# Side-chain replacements in a minibinder against carbon monoxide dehydrogenase subunit G

The target was carbon monoxide dehydrogenase subunit G from Alphaproteobacteria.

Target sequence: MAMTMTGEIQLSAPREAVWEKLNDPDILKACIPGCEELEKTDEGGFRAVARMKVGPVSARFRGKVTLSDLDPPNGYKISGEGEGGVAGFAKGGAKVDLVEREGGTLLSYHVDAQIGGKLAQLGQRLINGTAKKMADEFFANFARAL

Starting binder, the first reference: DDFEFEFEYSEDDEDYEDDNPFMRFFKFLYREFDREVNKELRKGKINEAEAFELRKAFFRLLFLFEIIGGIILAAAQ

Backbone model:
Amino acid sequence: MAMTMTGEIQLSAPREAVWEKLNDPDILKACIPGCEELEKTDEGGFRAVARMKVGPVSARFRGKVTLSDLDPPNGYKISGEGEGGVAGFAKGGAKVDLVEREGGTLLSYHVDAQIGGKLAQLGQRLINGTAKKMADEFFANFARAL
Amino acid sequence: DDFEFEFEYSEDDEDYEDDNPFMRFFKFLYREFDREVNKELRKGKINEAEAFELRKAFFRLLFLFEIIGGIILAAAQ
């Protein structure tokens, strides 16, 4: 199952300034919900620790995102590491592009995920239900509220 | 350096503190997904080990979306 999401945000800052913010671990840590740690890796990506509590369950995870196709100050790709198990697999990433526009910067993003196995079957039920509608509204409102 | 993931049980919570809307949305998504996993467990279509791997895989996706959302938010500051 392939999932995609795209959007654009017009920002007032110059492209170089936006690029610096996108790569600043202190700013990113402050903006990532539940983030306890965030550091740049030697390879140019980020290593993070985040926590989410849902009812009686608290999930804490440490993971790494990899940056590729770096083209400062124009954009990059983000990849998250994941692997399949007997239950399925998940792999995903995003492409971020910055273009000078109207005296500022147009930030464009394209998020994609490849999901297989039982994970895809259950994910499909979420997409086919009310959750998809709420997700679409949330991301549209989130981008505008920035 | 490797991906690490752990579940903890907390008796304290329901979450009384105002989560920002971003965190509330991710919690909603997890609740909906967990509901589907529990249906599969009850029907015997998966076992507990498979359920754990499914939940872990879902949190990996949420992790990626959290990073992407954080990048977008940082750019807007």

All structures and binding effects described here were predicted by computation, not measured in a laboratory.

## D13L/P21V

The predicted effect of D13L/P21V on target engagement was negligible, so the starting binder remained the reference. Binder loop residue D13 had only grazed target K53 and G55, and leucine found no stable partner. In the binder's first helix, V21 rested against target F138, which proline had just brushed, without evident benefit.

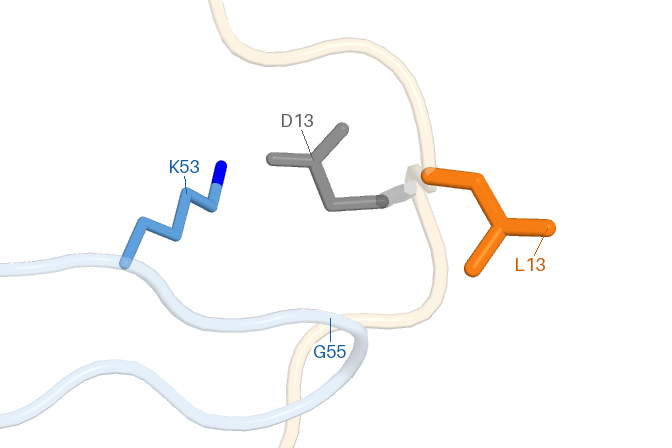
D13L near target K53 and G55, with the old side chain in gray, the new one in orange and target residues in blue. Each close-up shows one of several predicted models, with close polar atoms joined by dashes; the description keeps to bonds found in a majority of the models.

## S10T/E66M

The model suggested that S10T/E66M left affinity higher than before, and this mutant became the reference. Just past the binder's strand, T10 kept serine's backbone hydrogen bond with target P56 and added a bond to that residue's backbone. In the second helix, E66 had sat loosely beside target I32, P33, A50 and M52, whereas methionine packed against P33. Removing a charge from these nonpolar surroundings plausibly helped, although neither replacement was tested alone.

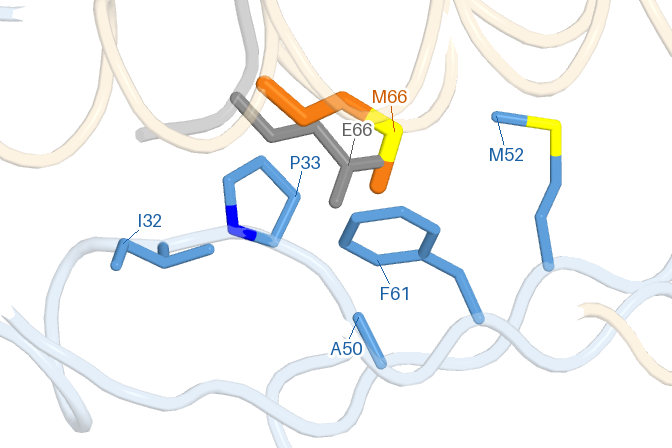
E66M among target I32, P33, A50, M52 and F61.

## E14S

The computed verdict on E14S was essentially unchanged binding, and the replacement was not kept. In this binder loop, glutamate had skimmed target G55 and serine skimmed target K53, so there was probably little interaction to lose or gain.

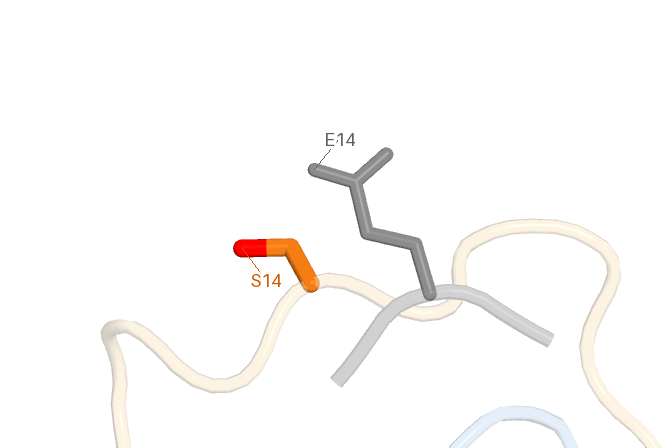
E14S, with the old binder overlaid on the new pose and no target residue near enough to draw.

## D13E/F33Y

Model output for D13E/F33Y indicated little change in binding, and the reference stood. Binder E13 kept the loop's contact with target G55 but not P56. In the first helix, Y33 lay against target L119 and L122 as phenylalanine had, suggesting that these leucines accepted either aromatic ring.

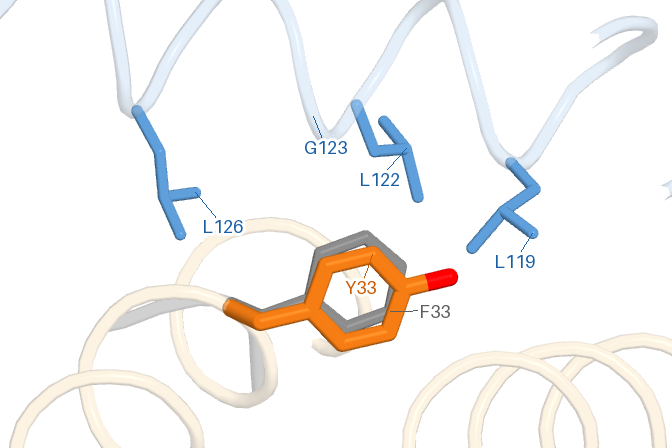
F33Y beside target L119, L122, G123 and L126.

## A76T

The binder bearing A76T was predicted to perform like the reference and was set aside. At the end of the second helix, alanine had touched target L146, while the larger threonine met target strand residues I9 and L11. Trading one nonpolar surface for another apparently made little difference.

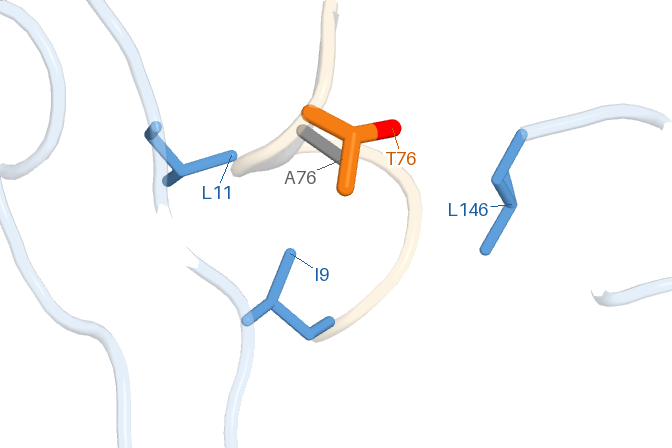
A76T with target I9, L11 and L146.

## D13I

Predicted target engagement with D13I was comparable to that of the reference, which was retained. Aspartate had rested on target G55 and P56, but isoleucine made no lasting contact, and binder T10 lost its added hydrogen bond. The loop contacts at position 13 therefore appeared dispensable.

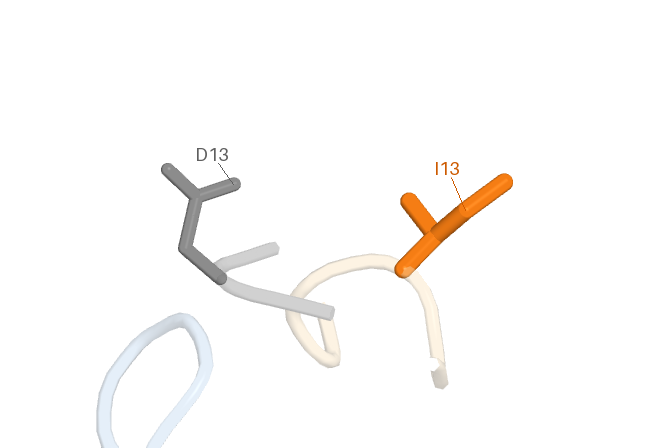
D13I, with the old binder superimposed on the new pose and no target residue within drawing distance.

## N20W/F63I

The model suggested that N20W/F63I lowered affinity, and the mutant was dropped. Binder loop residue W20 packed against target P33, which asparagine had hardly reached. In the second helix, F63 had covered target A50, R51, A59 and F61, whereas isoleucine met M52 and F61. A β-branched side chain may have fitted this sheet poorly, but the tryptophan could also have been responsible.

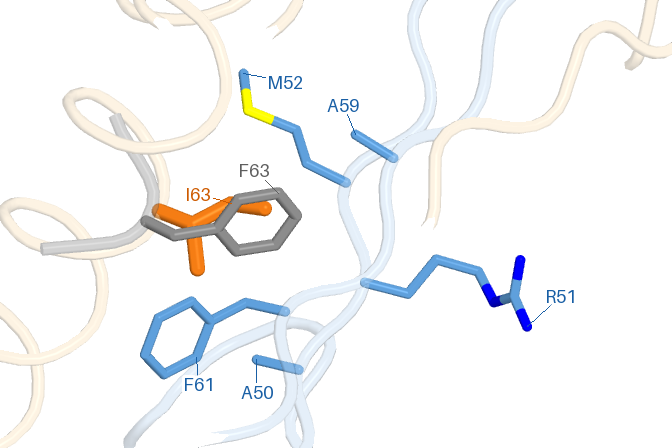
F63I facing target A50, R51, M52, A59 and F61.

## F3Y/D13E

For F3Y/D13E, the predicted verdict was similar binding, and neither replacement was carried forward. Near the binder's N terminus, Y3 kept the ring's contact with target F61, reached G63 and hydrogen-bonded to the backbone of target E81. Binder E13 lost the hold on target G55 and P56, and T10 lost its added bond, so gains and losses may have cancelled.

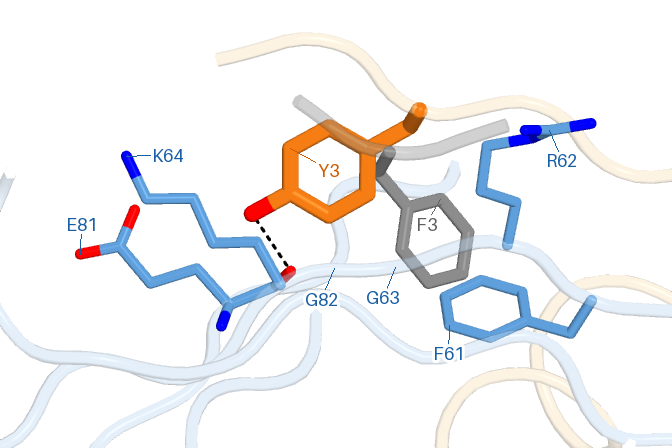
F3Y near target F61, G63 and E81.

## E8N/F63Y

Model output for E8N/F63Y showed impaired binding, so the reference stayed. Binder strand residue E8 had shared a backbone hydrogen bond with target S58, and this disappeared with asparagine. Binder Y63 retained target A50 and F61 but lost R51 and A59. Either looser strand pairing or a hydroxyl in a largely nonpolar site could have explained the decline.

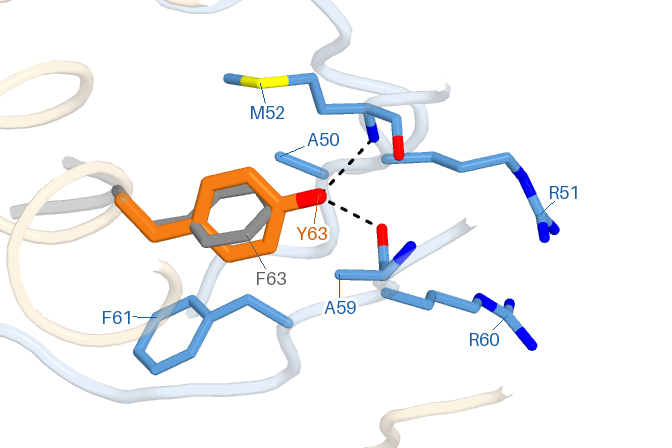
F63Y with target A50, R51, A59 and F61.

## F22L

The binder bearing F22L matched the reference in the predictions and was not adopted. In the first helix, leucine preserved the contacts with target P33 and F138 and exchanged F142 for F139. This patch seemed to accept an aliphatic side chain as readily as a ring.

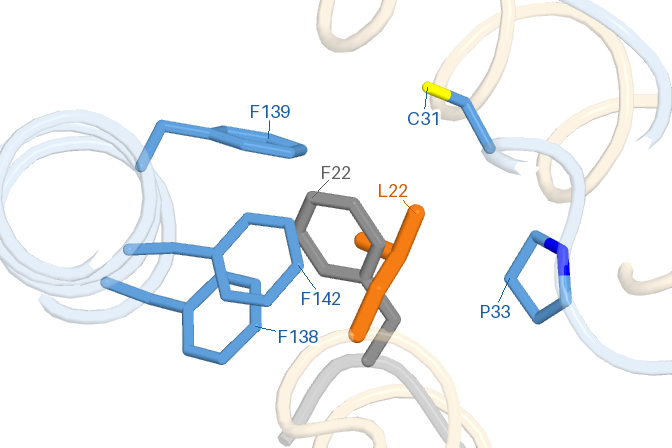
F22L among target P33, F138, F139 and F142.

## F3M/M66V

The computed effect of F3M/M66V was reduced target engagement, and the mutant was discarded. Binder M3 still touched target F61 and added E81, while binder V66 still met target P33, so these contacts did not explain the loss. Valine's shorter reach and weaker helix preference were possible causes, as was removal of the ring at position 3.

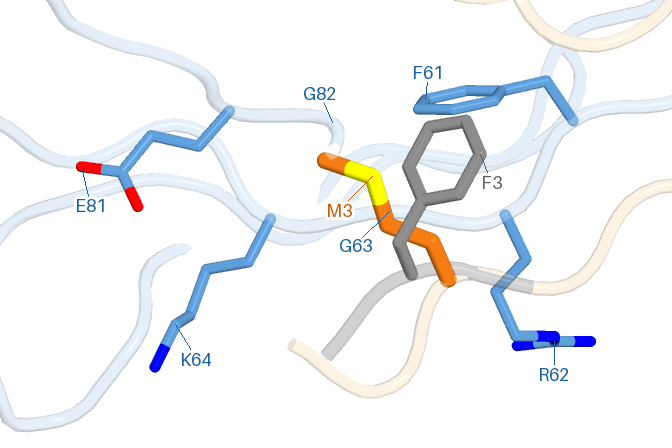
F3M beside target F61, R62, G63 and E81.

## F25M/F63L

The model suggested that F25M/F63L raised affinity, making this mutant the new reference. In the binder's first helix, M25 contacted target M134 in place of A135 and F138. Binder L63 kept target F61 but shifted from A50, R51 and A59 to R62 and G63, and nearby binder I67 gained target A48. Leucine may have suited this sheet better than an aromatic or β-branched residue, though its contribution could not be separated from that of M25.

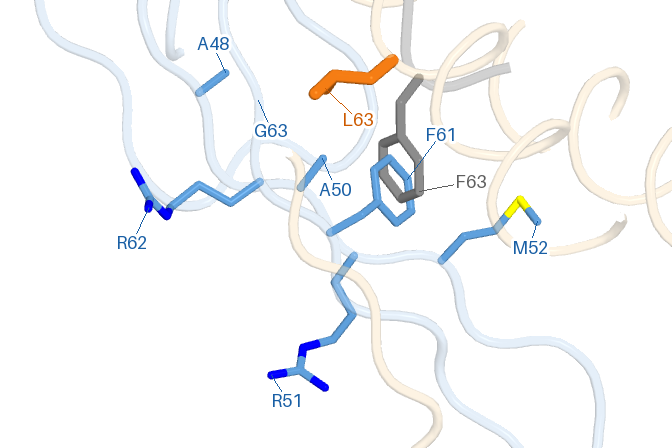
F63L against target A50, R51, F61, R62 and G63.

## A75Q

The modelled verdict on A75Q was reduced binding, and alanine was retained. Near the end of the second helix, glutamine kept the contact with target L22 and added hydrogen bonds to target Y76 and the V18 backbone. Those bonds perhaps failed to repay the cost of burying a larger, polar side chain.

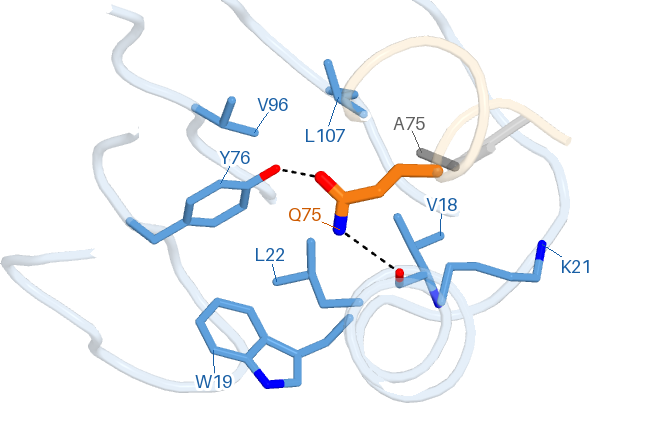
A75Q among target V18, L22 and Y76.

## D2N/F3Y

Model output for D2N/F3Y indicated severely impaired binding, and the reference stood. Binder D2 had been close to the like-charged target E81, whereas asparagine leaned on target K64. Binder Y3 left target F61 and R62 for G63 and E81, and binder E4 and L63 also stopped packing against R62. Disruption along this target strand may have outweighed any relief of repulsion.

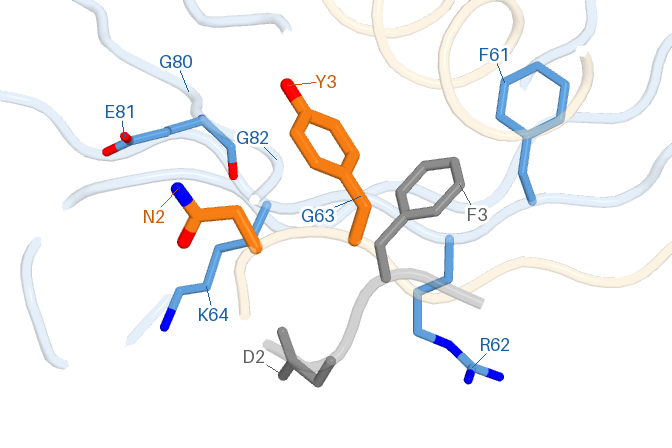
D2N and F3Y near target F61, R62, G63, K64 and E81.

## R60A

The binder bearing R60A was predicted to fall far below the reference and was rejected. From the second helix, arginine had hydrogen-bonded to the backbone of target E81 and lain against G82. Alanine did neither and scarcely reached target F61. This single replacement suggested that the long, hydrogen-bond-donating side chain helped secure the binder to that target loop.

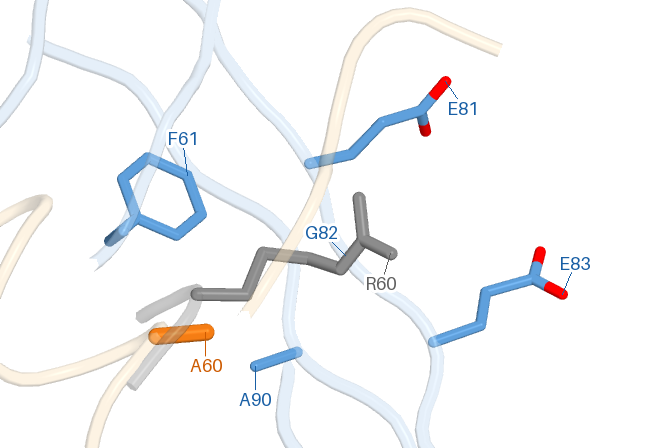
Binder R60A with target F61, E81 and G82.

## F5L

The predicted effect of F5L was improved target engagement, and the mutant became the reference. On the binder's strand, leucine packed against target F61 just as phenylalanine had, so the direct contact offered no explanation. Elsewhere, binder F3 gained target G63 and the D12 backbone bonded to target K53, while some second-helix contacts lapsed. The smaller side chain may have let the strand settle more comfortably.

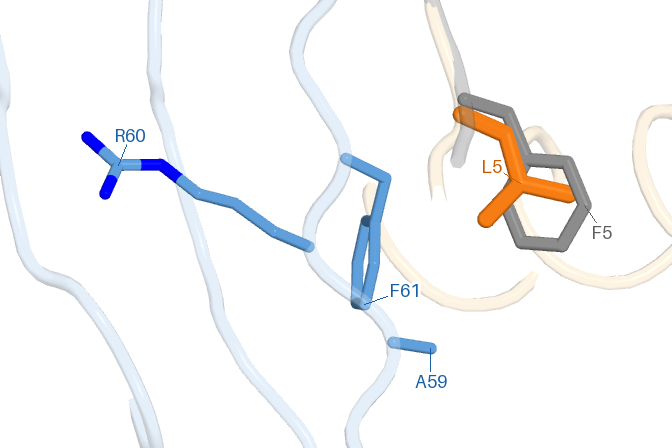
F5L beside target A59, R60 and F61.

## E8Y/E32I

The model suggested that E8Y/E32I left affinity about where it was, and neither replacement was kept. Binder Y8 preserved backbone pairing with target S58, trading glutamate's salt bridge with target R51 for packing and a hydrogen bond with target R60. In the first helix, I32 touched target L126 as glutamate had. Neither negative charge appeared essential.

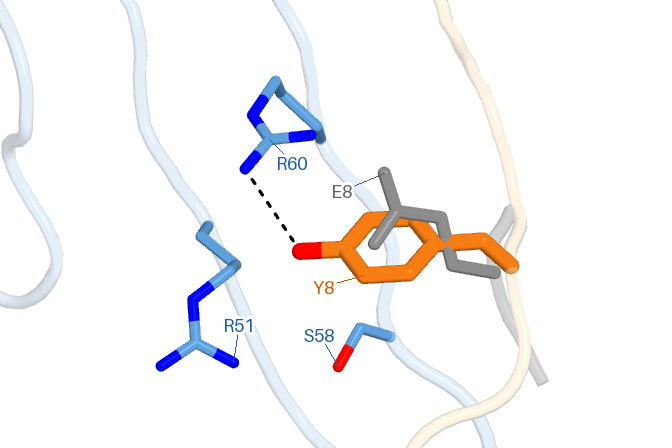
E8Y with target R51, S58 and R60.

## F3Y/F65L

The computed verdict on F3Y/F65L was greatly reduced binding, leaving the reference in place. Binder Y3 bonded to the backbones of target K64 and E81 but gave up F61 and R62. In the second helix, L65 hardly reached target V111, on which phenylalanine had rested. Lost packing at either site could have caused the drop.

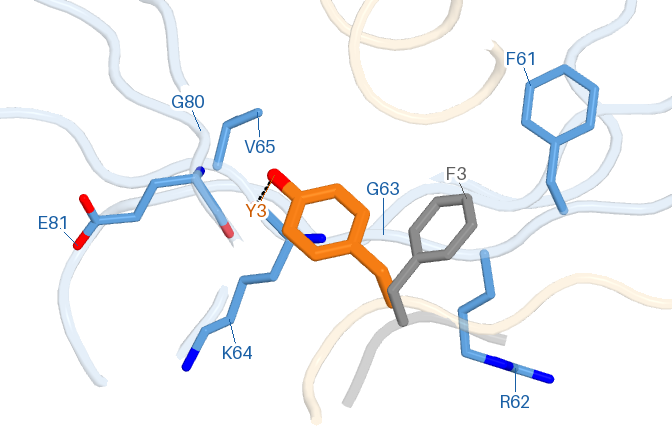
F3Y among target F61, R62, G63, K64 and E81.

## F3Y/F59M

Model output for F3Y/F59M showed much weaker binding, and the mutant was not kept. Binder Y3 again left target F61 and R62, retaining G63 and bonding to the K64 backbone. In the second helix, M59 held target M52 and F61 but lost A59, and binder L62 lost target M52. Poorer coverage of the sheet was a plausible cause, though neither replacement was isolated.

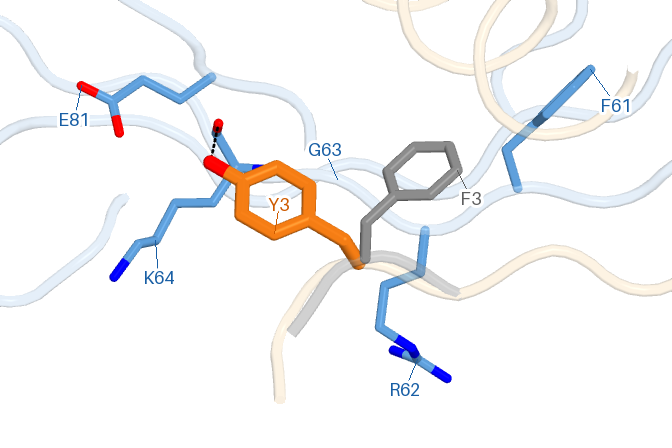
F3Y beside target F61, R62, G63 and K64.

## Final design and interface preferences

The best design carried F5L/S10T/F25M/F63L/E66M and was predicted to bind far better than the starting binder.

Final sequence: DDFELEFEYTEDDEDYEDDNPFMRMFKFLYREFDREVNKELRKGKINEAEAFELRKAFFRLLLLFMIIGGIILAAAQ

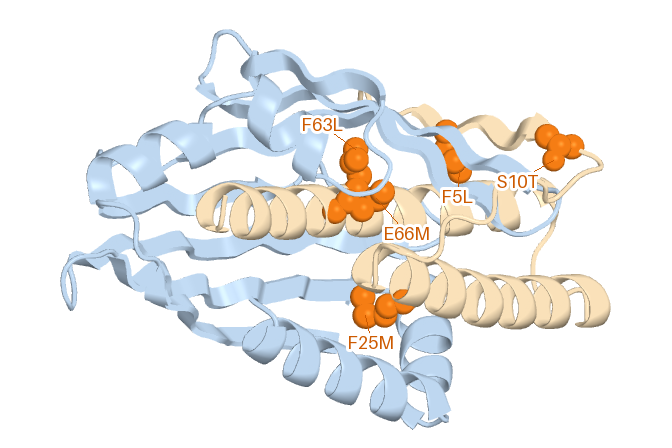
The final complex, with the target in pale blue, the binder in pale orange and side chains that differ from the start as orange spheres.

The predictions favored a binder strand paired with the edge of the target's sheet, through backbone bonds from binder E4, E6, E8 and T10 to target R62, R60, S58 and P56. Beside it, they favored nonpolar side chains around target F61, supplied by binder F3, L5, F59, L63 and M66. Larger was not always better: leucine surpassed phenylalanine at position 5, while L63 and M66 each arrived within an improved pair.

In the first helix, hydrophobic binder residues 22, 25, 28 and 33 covered the target's helices, and acidic E36 and E40 formed salt bridges at the basic patch of target K118 and R125. In the second, the predictions favored arginine over alanine at 60, alanine over glutamine at 75 and, less certainly, phenylalanine at 59 and 65. Binder loop positions 13 and 14 mattered little.

The predictions argued against isoleucine or tyrosine at binder position 63 and valine at 66, although each was seen only in a double mutant. F3Y was tolerated in an earlier reference but accompanied large losses whenever its ring left target F61. Overall, they favored preserving nonpolar packing and strand pairing over adding hydrogen bonds at their expense.